# Designing an antibody against an NtrC family response regulator

This site mixes two kinds of chemistry. Helices expose nonpolar side chains that favor burial, while nearby carboxylates are costly to remove from water without a polar partner. An antibody has to accommodate both at once.

The target is a DNA-binding NtrC family response regulator from Hyphomicrobiales, possibly a single domain of it. All structures and binding outcomes here are computational predictions, and none comes from an assay.

Target sequence: MAPFRVLILEDDAILALDLATIVCCWTDADVTSCRSVAQARRALSGGFDFALLDVDVQDGKSYEFARSLKDRSLPFAFVSGSDADDAPDELRDAAFISKPYDQRAIERLVAANAGARRHP

Starting antibody Fv: VH: EVQLLESGPELVRLGASVKVSCKASGYTFTRYLMYWVKQSHGKSLEWIGYIIPNNGAKSYNQKFKGKATLTVDKSSSTAFMHLNSLTSEDSAVYYCARFRVSGEGGGPDAYWGQGTSVTVSS VL: DIVMTQAAPSVPVTPGESVSISCRSSKSDGSSKGSNNVYWFLQRPGQSPQLLIYRASNRYSGVPDRFSGSGSGTAFTLRISKVEAEDVGVYYCMQILVNSFTFGGGTKLDVK

Predicted complex (target, then binder):
């Protein structure tokens, strides 16, 4: 079976590395890290099974990018210090993990989505 | 308790190769990245790269691509760094380190091996 | 490439005095949140480095409160109040970027 592939959008180097470590070493998934929405849009052609998105990154908010993931039926969650209620209406039912995040919450979220892929 | 035990000092000839080992204990080896650091005499520390023991994926400082090769043996919980085509500039102390950055909600971990001295002689 | 500069290679100090050690990066990490991605290490003579401060201002577990860190962007400072004889060694700053880790040149604290 192909490895579970996760896109991480986070422009803080420490948080990006921490999230990547949790995903790669505690959920056994492949990771691509992006620091900007523009970079994340270019990376999408590589194919992904799930995404973790900060709301605020160096080139703006990730809401429009998240909508494009929703349009592609690509599951995602927000991991952010922003208020979940600030999201546009069509994104308010997306999974949301507040910063500061807990490692186990990230693990469970990724594992749950990897399990859903295996049992469609 | 977390321990990183490196192999002993190496005296090697110019142009030869050397392999430094780092045996980990006290934790689940596959859950943490392993970093390698060079410290030349009288100079600062330099990151060489890291390896993900779970799947063997690696990331190198560009300066050390082609010079260093990182591998792991999961069954012995041991990380290895291979240095090729040694020159006098490769004489240094080499550390392995389990360094985990942390998110905003927790502190990091930093555990270092005792260092392996590599001396390149002509 | 990021260069981390510690302008003072050595600082003499008398026990009981306070000292500040500066570290400057050649460019900001570009984070929208003003990331404080600088770590401070102490290497005592004959020992491996040990972590003192993470994310610019947070003391690592077991580090005495006479050590404090500050700064953001490109300029960072480690302060040691009431220096003790055990504080002798070389202090390194390090910046973490995605796929890049860079140490400063070190500042030796020369305790008289």
């Amino acid at each position: 079976m192909a490895p579970f592939r996760v896109l991480i959008l986070e422009d803080d180097a420490i948080l990006a590395l921490d999230l990547a470590t949790i995903v790669c070493c505690w959920t056994d998934a492949d990771v691509t890290s992006c620091r900007s929405v523009a970079q994340a849009r270019r990376a999408l052609s590589g194919g992904f099974d799930f995404a973790l998105l900060d709301v605020d990154v160096q080139d703006g908010k990730s809401y429009e990018f998240a909508r494009s993931l929703k349009d592609r039926s690509l599951p995602f969650a927000f991991v952010s210090g922003s208020d979940a209620d600030d999201a546009p209406d069509e994104l308010r039912d997306a999974a949301f993990i507040s910063k500061p995040y807990d490692q186990r919450a990230i693990e469970r979220l990724v594992a749950a989505n990897a399990g859903a892929r295996r049992h469609p | 308790e977390v321990q990183l035990l490196e192999s002993g000092p190496e005296l090697v000839r110019l142009g030869a190769s050397v392999k430094v080992s780092c045996k980990a204990s006290g934790y689940t080896f596959t859950r943490y990245l392993m970093y390698w650091v060079k410290q030349s005499h009288g100079k600062s520390l330099e990151w060489i790269g890291y390896i993900i023991p779970n799947n063997g994926a690696k990331s190198y400082n560009q300066k050390f691509k082609g010079k260093a090769t990182l591998t792991v043996d999961k069954s012995s919980s041991t990380a290895f760094m291979h240095l090729n085509s040694l020159t006098s500039e490769d004489s240094a102390v080499y550390y392995c380190a389990r360094f985990r950055v942390s998110g905003e909600g927790g502190g990091p971990d930093a555990y270092w091996g005792q260092g392996t001295s590599v001396t390149v002689s002509s | 490439d990021i260069v981390m500069t510690q302008a003072a290679p050595s600082v003499p100090v008398t026990p009981g005095e306070s000292v500040s050690i500066s570290c400057r990066s050649s460019k900001s990490d570009g984070s929208s949140k003003g990331s404080n991605n600088v770590y401070w290490f102490l290497q005592r003579p004959g020992q491996s480095p040990q972590l003192l401060i993470y994310r610019a201002s947070n003391r690592y577990s077991g580090v005495p409160d006479r050590f404090s860190g500050s700064g953001s962007g490109t300029a960072f400072t480690l302060r040691i109040s009431k220096v003790e004889a055990e504080d002798v060694g070389v202090y390194y700053c390090m910046q973490i970027l995605v796929n890049s880790f860079t140490f400063g040149g070190g500042t030796k604290l020369d305790v008289k």

Numbering is sequential along each chain. Antibody residues are marked heavy-chain or light-chain, and each variant is compared with the working design, the best one so far.

## 1. Light-chain Ser35Gly

Light-chain Ser35, in CDR-L1, makes no steady contact with the target. Changing it to glycine is expected to hurt and is not kept. Glycine adds no contact, and light-chain Ser32 loses its packing against target Val57, perhaps because the loop becomes more flexible.

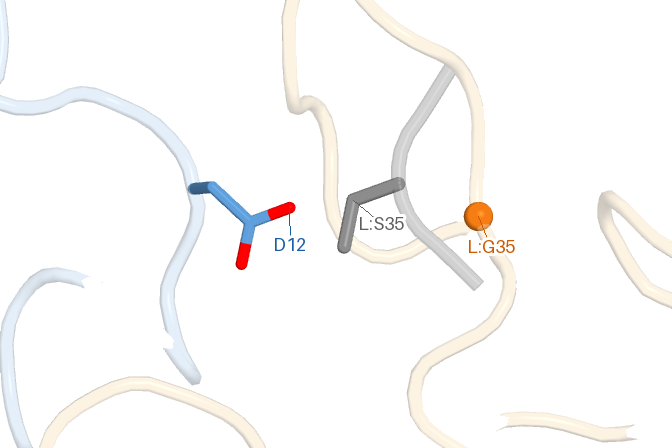
Light-chain Ser35Gly near target Asp12, with the old side chain gray, the new one orange and target residues blue. Throughout, dashed lines are the polar contacts of just the one model drawn; only those that persist from model to model count as bonds in the text.

## 2. Heavy-chain Gly103Ser + light-chain Leu97Asp

Heavy-chain Gly103 in CDR-H3 hydrogen-bonds through its backbone to target Asp18, and light-chain Leu97 in CDR-L3 grazes target Ala13. The pair is predicted to destabilize the complex strongly and is dropped. No reliable binding mode emerges. Serine may crowd a turn that suits glycine, but the effects cannot be separated.

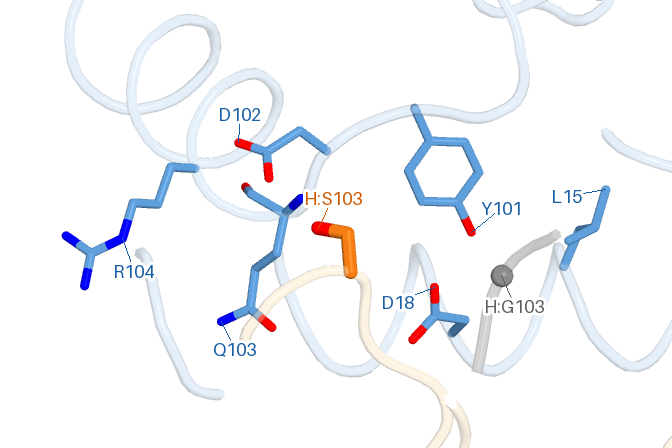
Heavy-chain Gly103Ser overlaid on the working design's pose, near target Leu15, Asp18 and Gln103.

## 3. Heavy-chain Val101Pro

Heavy-chain Val101 in CDR-H3 rests against target Ile14, Leu17 and Asp18. Proline is expected to make little difference, so the working design stands. Its ring still covers target Ile14 and Leu17, suggesting that either compact nonpolar residue serves. Heavy-chain Gly105 gains a backbone hydrogen bond to target Asp18, while heavy-chain Leu33 leaves target Thr21.

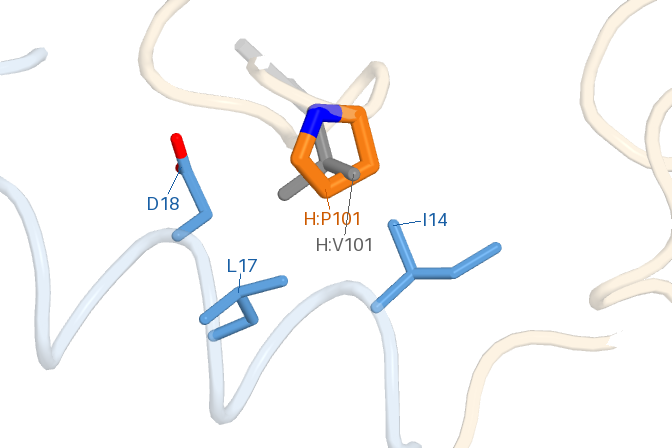
Heavy-chain Val101Pro beside target Ile14, Leu17 and Asp18.

## 4. Heavy-chain Ser102Met + light-chain Gly30Leu

Heavy-chain Ser102 brushes target Ile14, and light-chain Gly30 lies loosely against target Asp11, Arg35 and Gln58. These changes are expected to hurt badly and are discarded. The antibody's placement becomes uncertain, possibly because one or both loops lack room for a larger side chain.

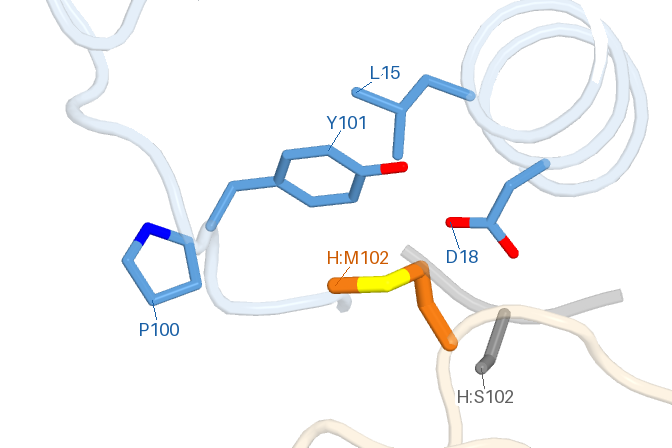
Heavy-chain Ser102Met near target Leu15, Asp18, Pro100 and Tyr101.

## 5. Heavy-chain Glu104Trp + light-chain Ser32His

Heavy-chain Glu104 lies against target Leu15, Lys99 and Pro100. Light-chain Ser32 hydrogen-bonds to target Asp11 and the Asp56 backbone, and touches Val57. A large destabilization is predicted, and neither change stays. With no dependable pose, the cause is unclear, though either ring could be too bulky and histidine may not reproduce serine's short-range bonds.

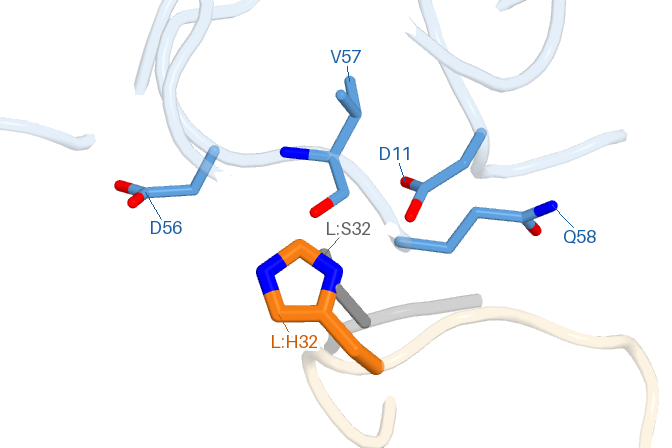
Light-chain Ser32His among target Asp11, Asp56, Val57 and Gln58.

## 6. Heavy-chain Leu33Arg + light-chain Ser32Ile

Heavy-chain Leu33 in CDR-H1 contacts target Thr21, while light-chain Ser32 bonds to target Asp11 and Asp56. This combination is expected to hurt severely and is set aside. The model finds no convincing arrangement. Arginine brings charge to a largely nonpolar patch and isoleucine removes a hydroxyl from an acidic one, so either could be responsible.

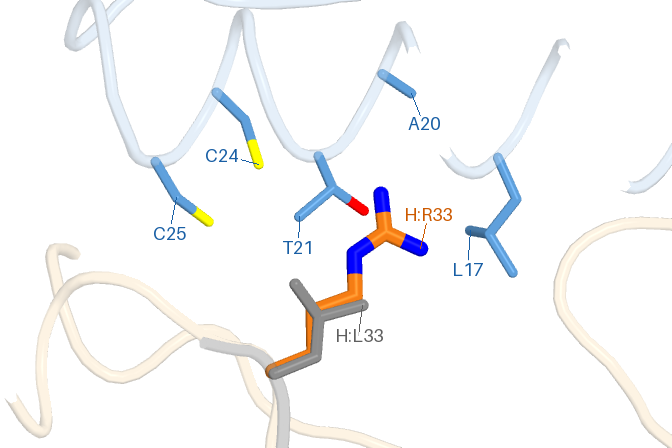
Heavy-chain Leu33Arg overlaid on the working design's pose, near target Leu17, Thr21 and Cys24.

## 7. Heavy-chain Arg31Phe

Heavy-chain Arg31 in CDR-H1 lies against target Trp26 and hydrogen-bonds to it through the backbone. Phenylalanine is predicted to destabilize the complex, so arginine remains. The ring keeps the packing, but the hydrogen bond disappears and CDR-H3 loses contact with target Leu15, Leu17 and Pro100. These distant losses suggest that the heavy chain shifts.

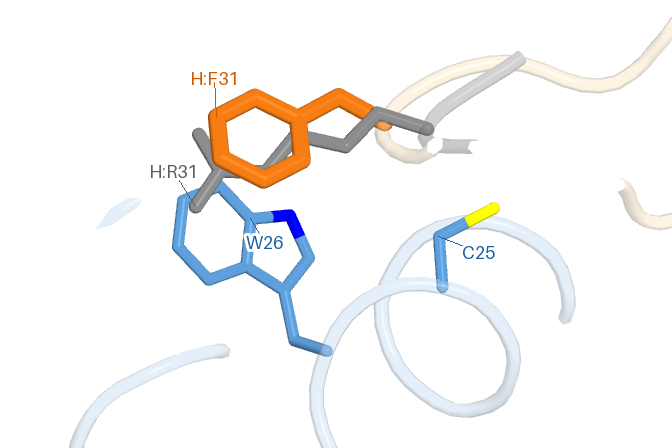
Heavy-chain Arg31Phe beside target Cys25 and Trp26.

## 8. Heavy-chain Tyr32Gly + heavy-chain Ile52Phe

Heavy-chain Tyr32 meets target Trp26, and heavy-chain Ile52 in CDR-H2 meets target Cys24. Together the changes are expected to hurt greatly, and they are dropped. No pose can be trusted. Glycine may leave a gap, or phenylalanine may overfill its space against the helix.

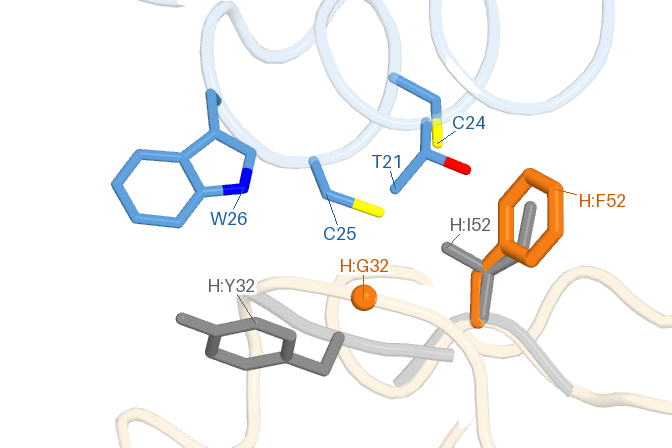
Heavy-chain Tyr32Gly + Ile52Phe overlaid on the working design's pose, near target Thr21, Cys24 and Trp26.

## 9. Heavy-chain Glu104Lys + light-chain Val98Glu

Heavy-chain Glu104 touches target Leu15, Lys99 and Pro100, and light-chain Val98 touches target Ala13 and Arg35. The prediction is a strongly destabilized complex, so the working design stays. The binding geometry is unresolved. Lysine might repel target Lys99, and glutamate might be poorly solvated against target Ala13.

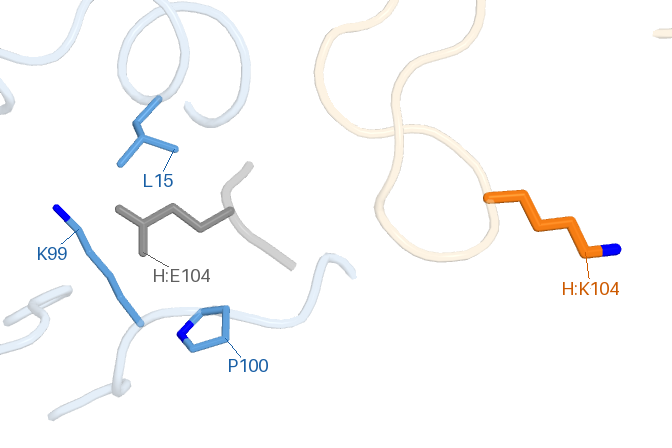
Heavy-chain Glu104Lys overlaid on the working design's pose, near target Leu15, Lys99 and Pro100.

## 10. Heavy-chain Val101Pro + light-chain Asn99Tyr

Heavy-chain Val101 covers target Ile14, Leu17 and Asp18, while light-chain Asn99 in CDR-L3 has no stable contact. The pair is expected to help and becomes the working design.

Proline keeps valine's contacts, and tyrosine reaches target Leu17 and Ala20. Light-chain Val98 moves onto target Ala16 and Leu17, although heavy-chain Arg100 loses its bonds to target Asp18 and Gln103. Proline alone was neutral, so the gain probably comes from tyrosine covering nonpolar helix surface, perhaps with proline's help.

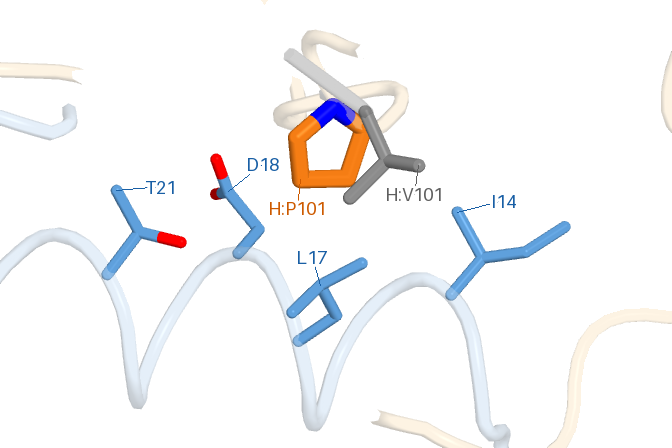
Heavy-chain Val101Pro against target Ile14, Leu17, Asp18 and Thr21.

## 11. Heavy-chain Thr30Met + light-chain Gly30Trp

Heavy-chain Thr30 skims target Cys25, and the backbone of light-chain Gly30 now hydrogen-bonds to target Gln58. This variant is expected to hurt and is not adopted. Both new side chains make only glancing contact. The Gln58 bond goes, as does the backbone bond from light-chain Asp29 to target Arg35, suggesting a displaced CDR-L1.

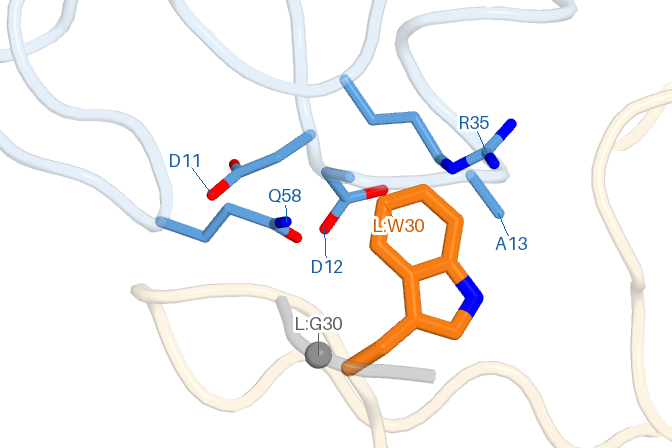
Light-chain Gly30Trp near target Asp11, Arg35 and Gln58.

## 12. Heavy-chain Glu104Gly + light-chain Leu97Asp

Heavy-chain Glu104 now rests on target Leu15, Pro100 and Tyr101, and light-chain Leu97 only grazes target Ala13. The changes are predicted to stabilize the complex, and both carry forward.

Aspartate forms a salt bridge with target Arg35. Glycine makes only light contact, and heavy-chain Arg100 regains its bonds to target Asp18 and Gln103. The new charge pair and the removal of a carboxylate near Asp18 could each contribute. The same aspartate appears in variant 2, so that outcome likely reflects its accompanying change or the earlier background.

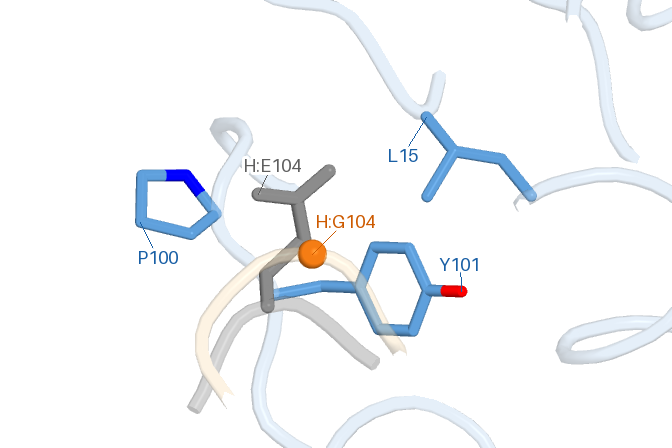
Heavy-chain Glu104Gly near target Leu15, Pro100 and Tyr101.

## 13. Heavy-chain Phe99Arg

Heavy-chain Phe99, at the base of CDR-H3, has no steady target contact. Arginine is expected to help substantially and joins the working design.

It lies along target Leu17 and forms a salt bridge with Asp18, replacing the one from heavy-chain Arg100. A long aliphatic stem with a positive tip plausibly suits these adjacent nonpolar and acidic residues. CDR-H2 also gains contacts with target Leu17, Thr21 and Cys25, while heavy-chain hydrogen bonds to target Trp26 and Asp28 are lost.

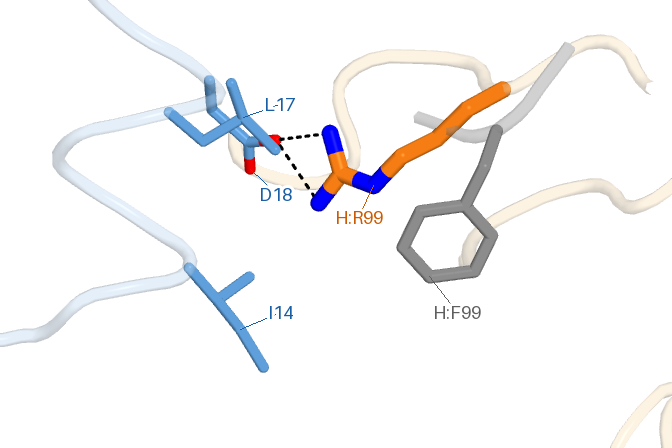
Heavy-chain Phe99Arg beside target Ile14, Leu17 and Asp18.

## 14. Light-chain Asp29Asn + light-chain Val98Tyr

Light-chain Asp29 holds target Arg35 with a salt bridge and a backbone hydrogen bond, and light-chain Val98 contacts target Ala16 and Ser33. Predicted stability is essentially unchanged, so neither change is kept. Asparagine largely releases target Arg35, while tyrosine adds packing on target Ala13 and Arg35 and bonds to the Glu10 backbone. The gains and losses may cancel.

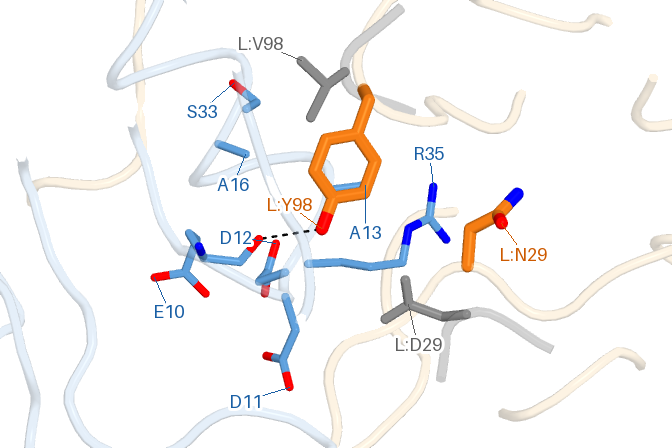
Light-chain Asp29Asn + Val98Tyr near target Glu10, Ala13, Ser33 and Arg35.

## 15. Heavy-chain Arg99Trp + light-chain Ser32Arg

Heavy-chain Arg99 engages target Leu17 and Asp18, while light-chain Ser32 hydrogen-bonds to target Asp11 and touches Val57. The pair is predicted to destabilize the complex sharply and is dropped. Tryptophan, like the original phenylalanine, finds no steady contact, and CDR-H2 loses its recent gains. The new light-chain arginine trades serine's hydrogen bonds for a salt bridge with target Asp11. Losing the Asp18 pairing probably matters, though neither change is tested alone.

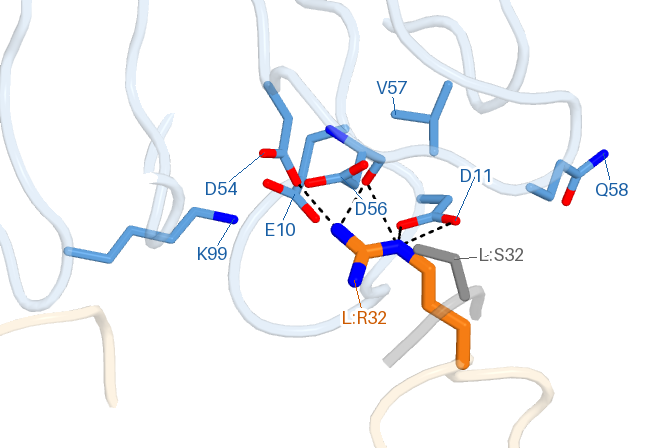
Light-chain Ser32Arg among target Asp11, Asp54, Asp56 and Val57.

## What the target wants from a binder

The best design is variant 13, with heavy-chain Phe99Arg + Val101Pro + Glu104Gly and light-chain Leu97Asp + Asn99Tyr. Its interface is confidently modelled, and it is expected to bind far better than the starting antibody.

Final sequence: VH: EVQLLESGPELVRLGASVKVSCKASGYTFTRYLMYWVKQSHGKSLEWIGYIIPNNGAKSYNQKFKGKATLTVDKSSSTAFMHLNSLTSEDSAVYYCARRRPSGGGGGPDAYWGQGTSVTVSS VL: DIVMTQAAPSVPVTPGESVSISCRSSKSDGSSKGSNNVYWFLQRPGQSPQLLIYRASNRYSGVPDRFSGSGSGTAFTLRISKVEAEDVGVYYCMQIDVYSFTFGGGTKLDVK

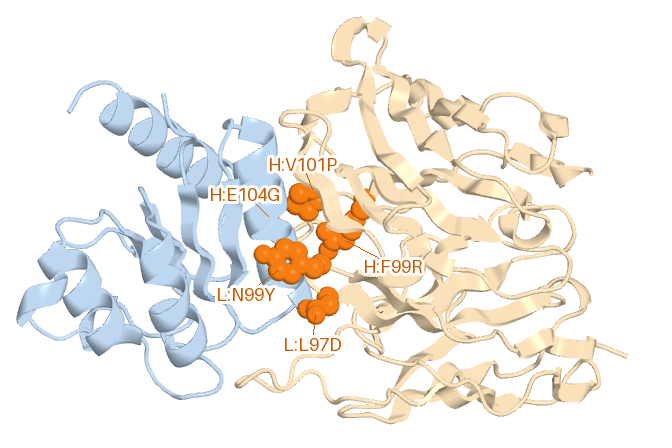
The final complex, with the target pale blue, the antibody pale orange and side chains that differ from the start as orange spheres.

The predictions favor nonpolar cover along the target helix. Light-chain Tyr39 and Ile96 meet target Ile14, heavy-chain Leu33 and Tyr50 and light-chain Phe101 surround target Leu17, and heavy-chain Ile52 covers target Thr21 and Cys24. Light-chain Tyr99 ends up against target Ser33.

They also favor matched partners for the target's charges. The clearest case is arginine at heavy-chain 99, facing target Asp18, with compact residues at heavy-chain 101 to 104. Light-chain Ser32 and Lys33 serve the acidic patch around target Asp11 and Asp54, and light-chain Asp29 and Asp97 pair with target Arg35.

The predictions argue against aromatics at heavy-chain 31 and 99 and glycine at light-chain 35. Larger residues at light-chain 30 and 32, and tryptophan or lysine at heavy-chain 104, also look unfavorable, though that evidence comes only from paired changes.